The target is large ribosomal subunit protein uL5 from the Patescibacteria group.

Target sequence: MISMKEKYNNEVVPKMTKEFGYKSPMAVPRVLKVVVNSGTGKNRDKKDAIEIVIKHLALITGQKTSPRPTKKAIASFKTREGMVIGYMATLRGQRMYDFLDRMVNLAIPRMRDFRGIPLRSIDQGGNLSLGMREHIVFPEMIGEDVRSIFGFEVTVVTSAKSKKEAAELFRLLGFPLQR

Starting minibinder sequence: DVRARLQEFLQIALDYQLELVDLYRAGDLTPRAKRRATRRARRRIERFIRRLERSPNAARYRDLIEYGRLLADRRANPKKRVNHRQWERRIERQ

The two are predicted to dock like this:
Amino acid sequence: MISMKEKYNNEVVPKMTKEFGYKSPMAVPRVLKVVVNSGTGKNRDKKDAIEIVIKHLALITGQKTSPRPTKKAIASFKTREGMVIGYMATLRGQRMYDFLDRMVNLAIPRMRDFRGIPLRSIDQGGNLSLGMREHIVFPEMIGEDVRSIFGFEVTVVTSAKSKKEAAELFRLLGFPLQR
Amino acid sequence: DVRARLQEFLQIALDYQLELVDLYRAGDLTPRAKRRATRRARRRIERFIRRLERSPNAARYRDLIEYGRLLADRRANPKKRVNHRQWERRIERQ
Repeated sequence: MISMKEKYNNEVVPKMTKEFGYKSPMAVPRVLKVVVNSGTGKNRDKKDAIEIVIKHLALITGQKTSPRPTKKAIASFKTREGMVIGYMATLRGQRMYDFLDRMVNLAIPRMRDFRGIPLRSIDQGGNLSLGMREHIVFPEMIGEDVRSIFGFEVTVVTSAKSKKEAAELFRLLGFPLQR
Repeated sequence: DVRARLQEFLQIALDYQLELVDLYRAGDLTPRAKRRATRRARRRIERFIRRLERSPNAARYRDLIEYGRLLADRRANPKKRVNHRQWERRIERQ
């Protein structure tokens, strides 16, 4: 069984080169980074819930999260400019591939009501967005308290120049796309 | 294949977590219900470990067996953290 990075080099590059006619392996689309983001604005006054988001995102991603301040005051949510409304992490390199391996092979198959990633989740710039409704489907959460469940968004940024190329990249990497 | 066995083991653990989520969301996560779910998950892990120990490839599964025992035994201190990513890497290197 091979890692997603090995699958990219050994299987994806040759197959996409044949399918799309790239002139060199370096022209083949690749995953550039993964952005993980969880909003905490609705729980801003609940320090314990926020601490759990920070702690568990760091465990899942393998790196420290960064706070996301708002640029706007929103009176209906009692949000002031500069208030932290979420936490994020940007993954690159091997940590990125390790996270994607766990997400695709372990977490996504355990998501309830998952019916495949619709192609509309891939934008025209070749980037994929996916919502993880329950963070506890990740194996790093084994044994953690199930009463503090949160969701987060995963954005997979690629070098693909079109939706068609990005969809094929994700399919060959093993992402469960809808047909 | 060691990765396939790791995924099988992790499936047992995730099924347990999802059962607890279901109980909690339904308002049914009582101490009794949690004990029953935990006992079922522990027995599944123990059965899985015994199957690996009897395999011709048992030596290849040594780290996975150790990881499974750590989680099944609930080593005394619930505050003690388990670095699941380190264990996954260690197991895959076998």

All structures, and the effect of each substitution, are computed predictions rather than measurements.

## Round 1: L71→V

Making L71→V in the binder's third helix leaves predicted binding essentially unchanged. Leucine rests against target I142, which the shorter valine only grazes, and binder H84 loses contact with target E140. Neither contact seems decisive, and the starting design remains the current lead.

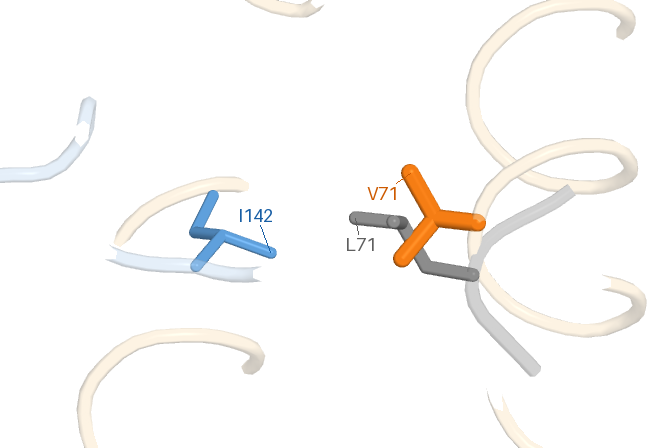
L71→V beside target I142, with the old side chain in gray, the new one in orange and the target in blue. Throughout, dashed lines are the polar contacts of just the one model drawn; only those that persist from model to model count as bonds in the text.

## Round 2: E88→T

With E88→T in helix 4, predicted binding is greatly improved. The glutamate sits near target E140, another negative charge, whereas threonine nestles against target L106 and P139. The gain probably comes from removing that repulsion and fitting a small, neutral residue to a nonpolar patch. Binder R3 and L6 also pick up contacts with target N105 and L106, respectively, although two salt bridges farther along helix 1 disappear. This variant becomes the current lead.

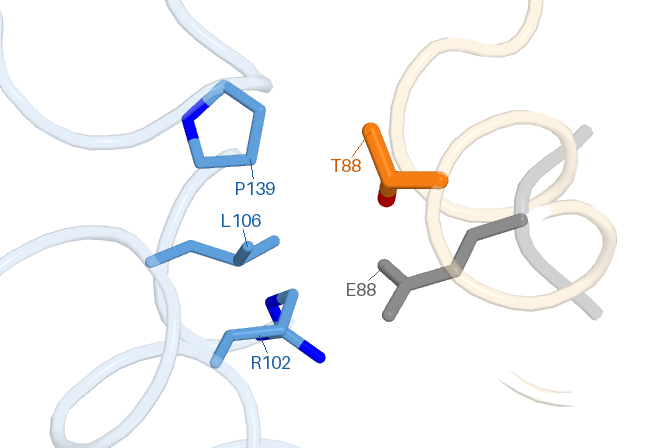
E88→T with target R102, L106 and P139.

## Round 3: L14→R

L14→R in helix 1 sharply reduces predicted binding. Leucine lies against target I136. Arginine instead hydrogen-bonds to the backbone of target R110 and pairs with target E134, but also approaches the target's positive R112. The new polar contacts apparently cannot offset that repulsion and the lost hydrophobic packing, so L14 stays.

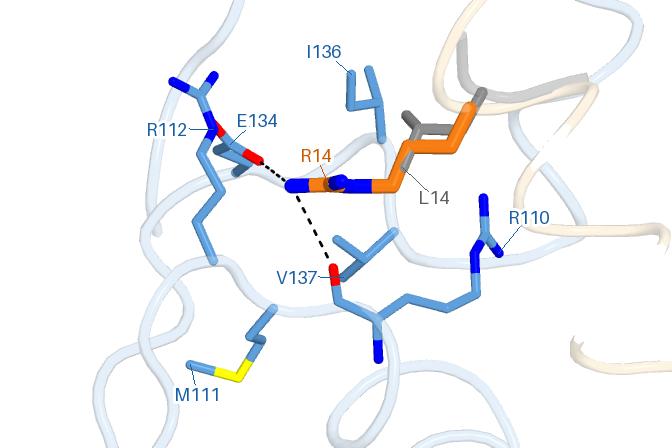
L14→R among target R110, R112, E134 and I136.

## Round 4: R3→L

Predicted binding is improved by R3→L, near the start of helix 1. Leucine keeps arginine's contacts with target M1 and N105 but gives up the hydrogen bond to N105, which binder E92 now supplies. Backbone hydrogen bonds also appear from binder L10 to target R110 and from binder Q94 to target M1. A compact nonpolar residue may let the surrounding interface settle better, and L3 joins T88 in the current lead.

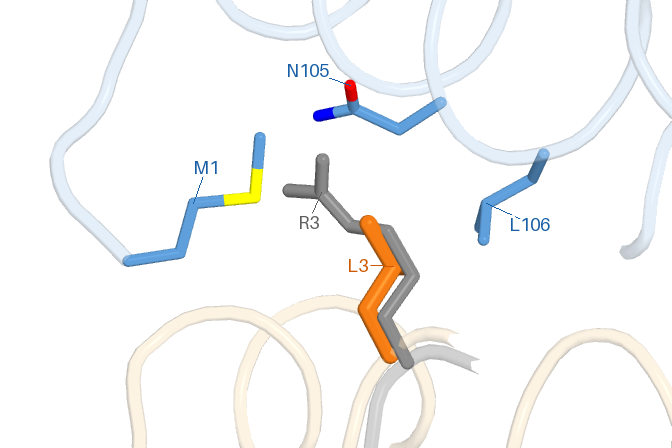
R3→L next to target M1, N105 and L106.

## Round 5: V21→I

After V21→I, farther along helix 1, predicted binding is about the same. Both side chains touch target V146 and I149, so the extra carbon finds no new partner. The current lead keeps valine.

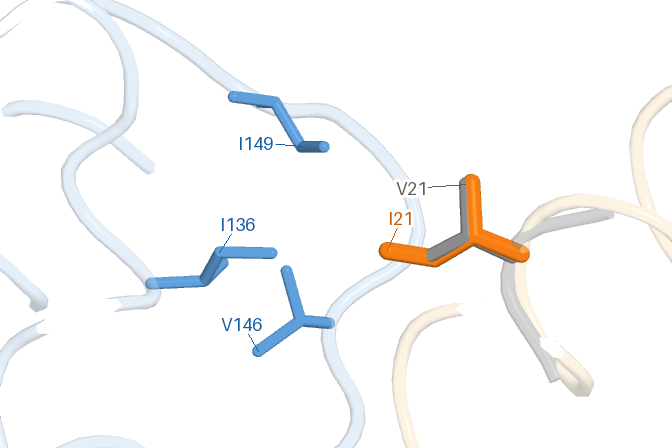
V21→I with target I136, V146 and I149.

## Round 6: R85→F

R85→F in helix 4 brings a large reduction in predicted binding. Despite lying near the target's positive R102, arginine forms a salt bridge with target E140 and a hydrogen bond to the backbone of target L59. Phenylalanine retains only the packing against R102. Losing both polar links likely explains the drop, and R85 is retained.

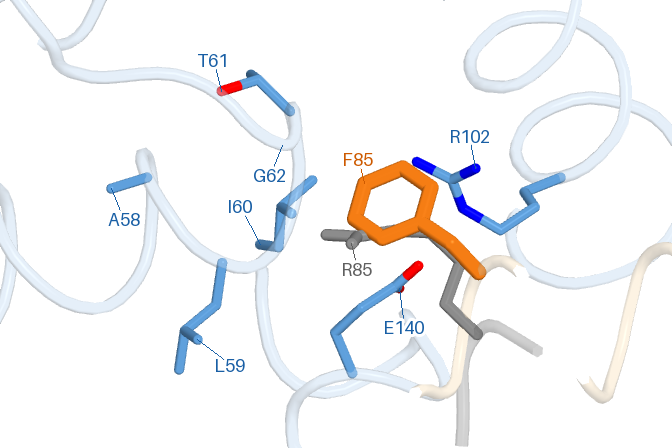
R85→F near target L59, R102 and E140.

## Round 7: L6→K

Predicted binding is strongly reduced by L6→K in helix 1. Leucine leans on target L106, while lysine finds no stable partner. Binder L3, H84 and R85 each lose a contact as well, suggesting that a charge at this nonpolar spot unsettles both binding helices. The substitution is dropped.

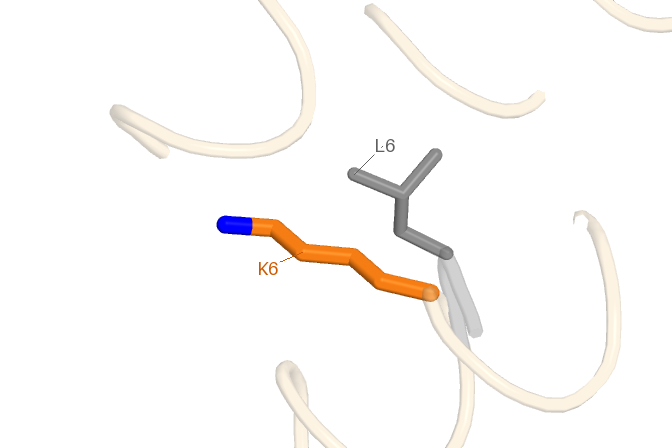
L6→K, with the old binder overlaid on the new pose and no target residue near enough to draw.

## Round 8: L10→Y

L10→Y in helix 1 greatly reduces predicted binding. Leucine fits among target L106, R110 and P139, and its backbone hydrogen-bonds to R110. Tyrosine reaches target I142 but loses both links to R110, while binder T88 comes away from target P139. The ring is probably too bulky for this site, and the current lead stands.

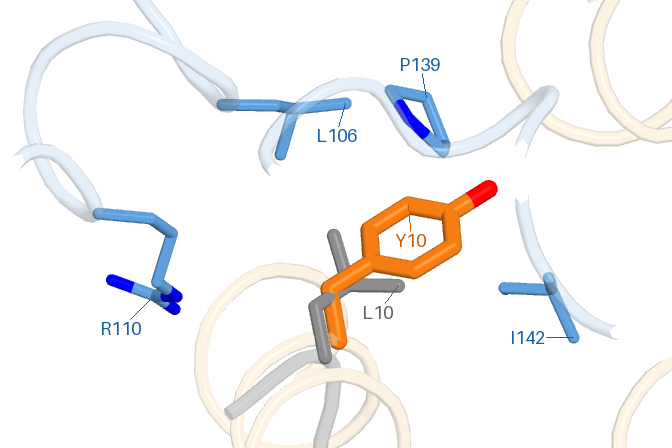
L10→Y among target L106, R110, P139 and I142.

## Round 9: L10→K

With L10→K, predicted binding is much reduced. The variant cannot be placed reliably on the target, so there are no new contacts to interpret. A plausible cause is the cost of burying a charge where leucine meets target L106 and P139. Leucine stays.

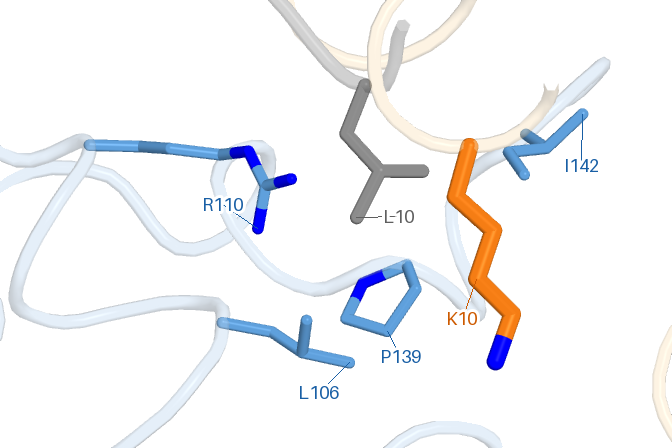
L10→K with target L106, R110, P139 and I142.

## Round 10: R81→N

R81→N, in the loop before helix 4, leaves predicted binding effectively unchanged. Arginine only brushes target E144, and asparagine has no lasting contact, as suits a peripheral position. A new salt bridge between binder R93 and target E6 brings no evident benefit, and the substitution is not kept.

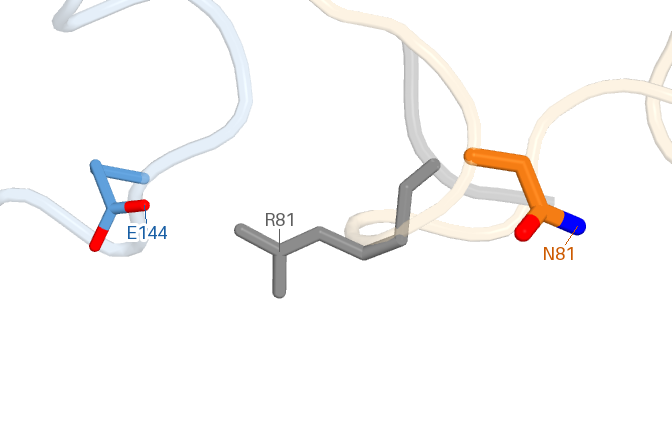
R81→N beside target E144.

## Round 11: R74→H

Predicted binding holds roughly steady with R74→H in helix 3. Histidine loses arginine's glancing contact with target G143. Around target I142, binder Q17 and L71 gain contacts while binder H84 loses a hydrogen bond, changes that may cancel out. The current lead keeps R74.

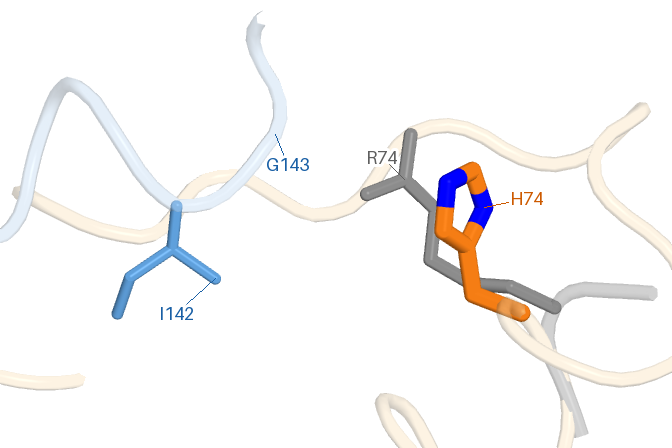
R74→H near target I142 and G143.

## Round 12: L6→V

L6→V reduces predicted binding by a wide margin. Valine is nonpolar but hardly reaches target L106, and binder L3, H84 and R85 lose the same contacts as with lysine. Position 6 therefore seems to need leucine's reach as well as its hydrophobicity, and L6 remains.

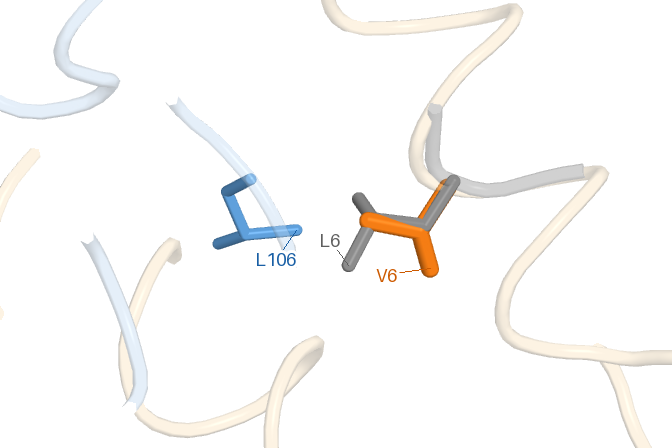
L6→V next to target L106.

## Round 13: L10→P

Predicted binding is severely reduced by L10→P. No dependable pose emerges to compare with leucine's contacts. Proline lacks the backbone NH that a helix relies on, so it may distort helix 1 besides removing leucine's packing. The variant is set aside.

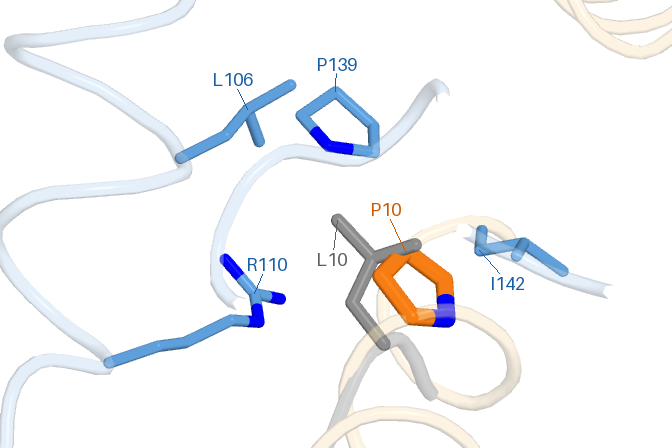
L10→P with target L106, R110, P139 and I142.

## Round 14: L10→D

L10→D leaves predicted binding greatly reduced. Aspartate gives up all of leucine's contacts and merely skims target I142. The binder shifts, making new contacts farther along helix 1 while its L3 and L6 lose their partners. A short, charged side chain appears poorly suited to this largely nonpolar site, so the current lead keeps L10.

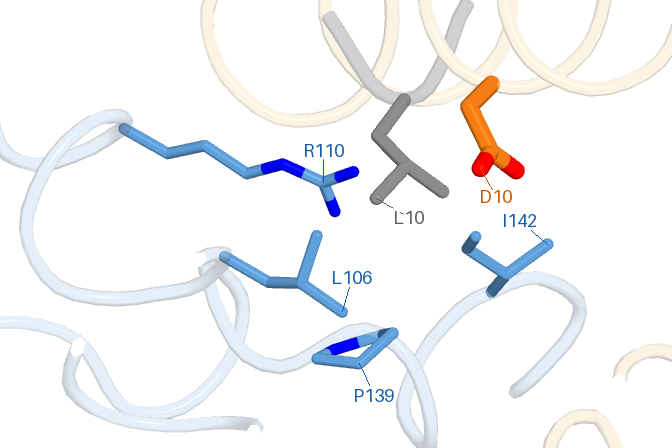
L10→D near target L106, R110, P139 and I142.

## Round 15: E92→M

E92→M, near the end of helix 4, improves predicted binding. Glutamate's hydrogen bond to target N105 gives way to packing against target L106 and a backbone-to-backbone hydrogen bond with target M1. The flexible, nonpolar methionine likely extends the cluster that binder L6, L10 and T88 form around L106. M92 is carried into the current lead.

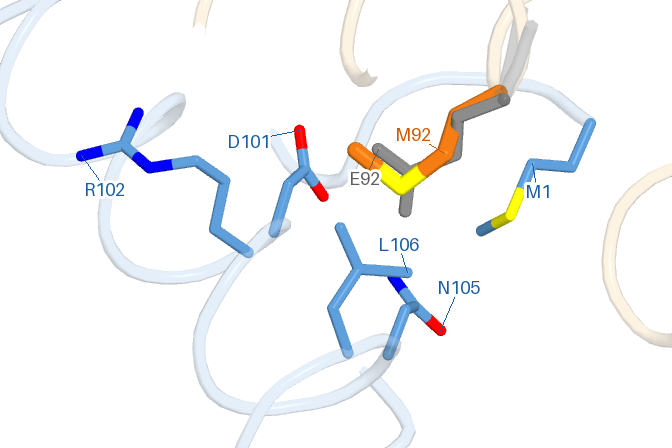
E92→M with target M1, N105 and L106.

## Round 16: L71→V

Repeated on the updated lead, L71→V leaves predicted binding practically unchanged. Valine again loosens the contact with target I142, and binder L3 and R93 lose contacts at no clear cost. Close packing at position 71 seems dispensable in both backgrounds, and the current lead stays as it is.

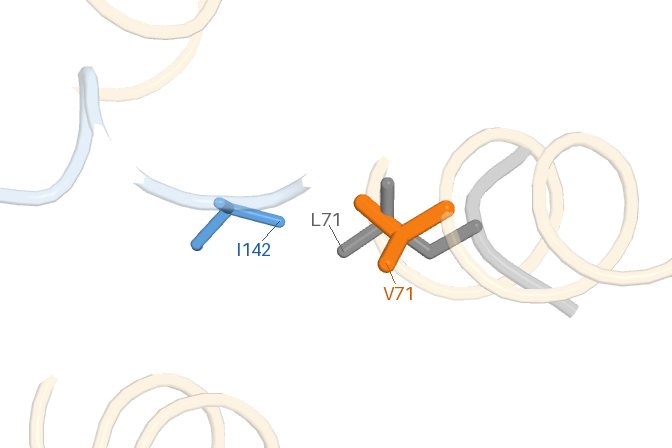
L71→V beside target I142.

## Round 17: Y24→W

With Y24→W in helix 1, predicted binding is about the same. Either aromatic ring lies against target R147, and the larger one adds no partner. Tyrosine is retained.

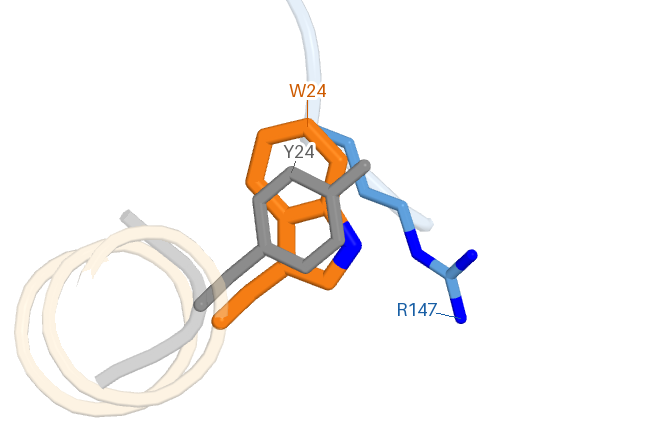
Y24→W next to target R147.

## What the predictions favor

The best design of the series carries R3→L + E88→T + E92→M. Its predicted binding is greatly improved over the start, and its interface is modelled with confidence.

Final sequence: DVLARLQEFLQIALDYQLELVDLYRAGDLTPRAKRRATRRARRRIERFIRRLERSPNAARYRDLIEYGRLLADRRANPKKRVNHRQWTRRIMRQ

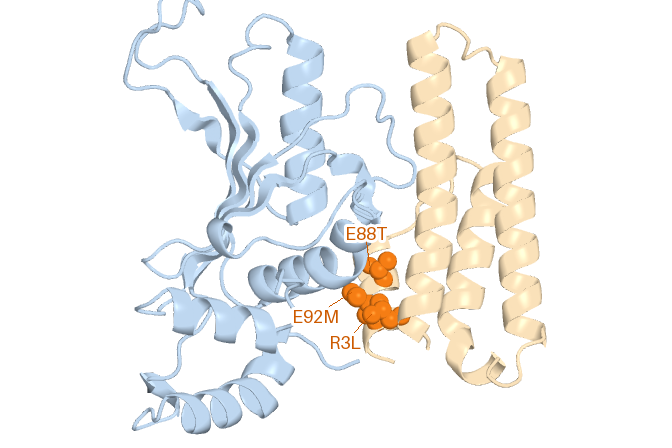
The final complex, with the target in pale blue, the binder in pale orange and the side chains that differ from the start as orange spheres.

The predictions favor a binder whose helices 1 and 4 cover the target's L106 and P139 with uncharged side chains of fitting size. Leucine is strongly preferred over every alternative tried at binder positions 6 and 10, and over arginine at position 14, beside target I136. Around this core, the binder does better with threonine at 88, leucine at 3 and methionine at 92 than with the original charged residues. Charge does appear useful at binder position 85, where arginine links to target E140 and the backbone of target L59.

The modelled results argue against a charge, a bulky ring or proline at binder position 10, a shorter or charged residue at 6, phenylalanine at 85, and an acid at 88 close to target E140. Binder positions 21, 24, 71, 74 and 81 tolerate the one alternative tried at each, with no predicted gain.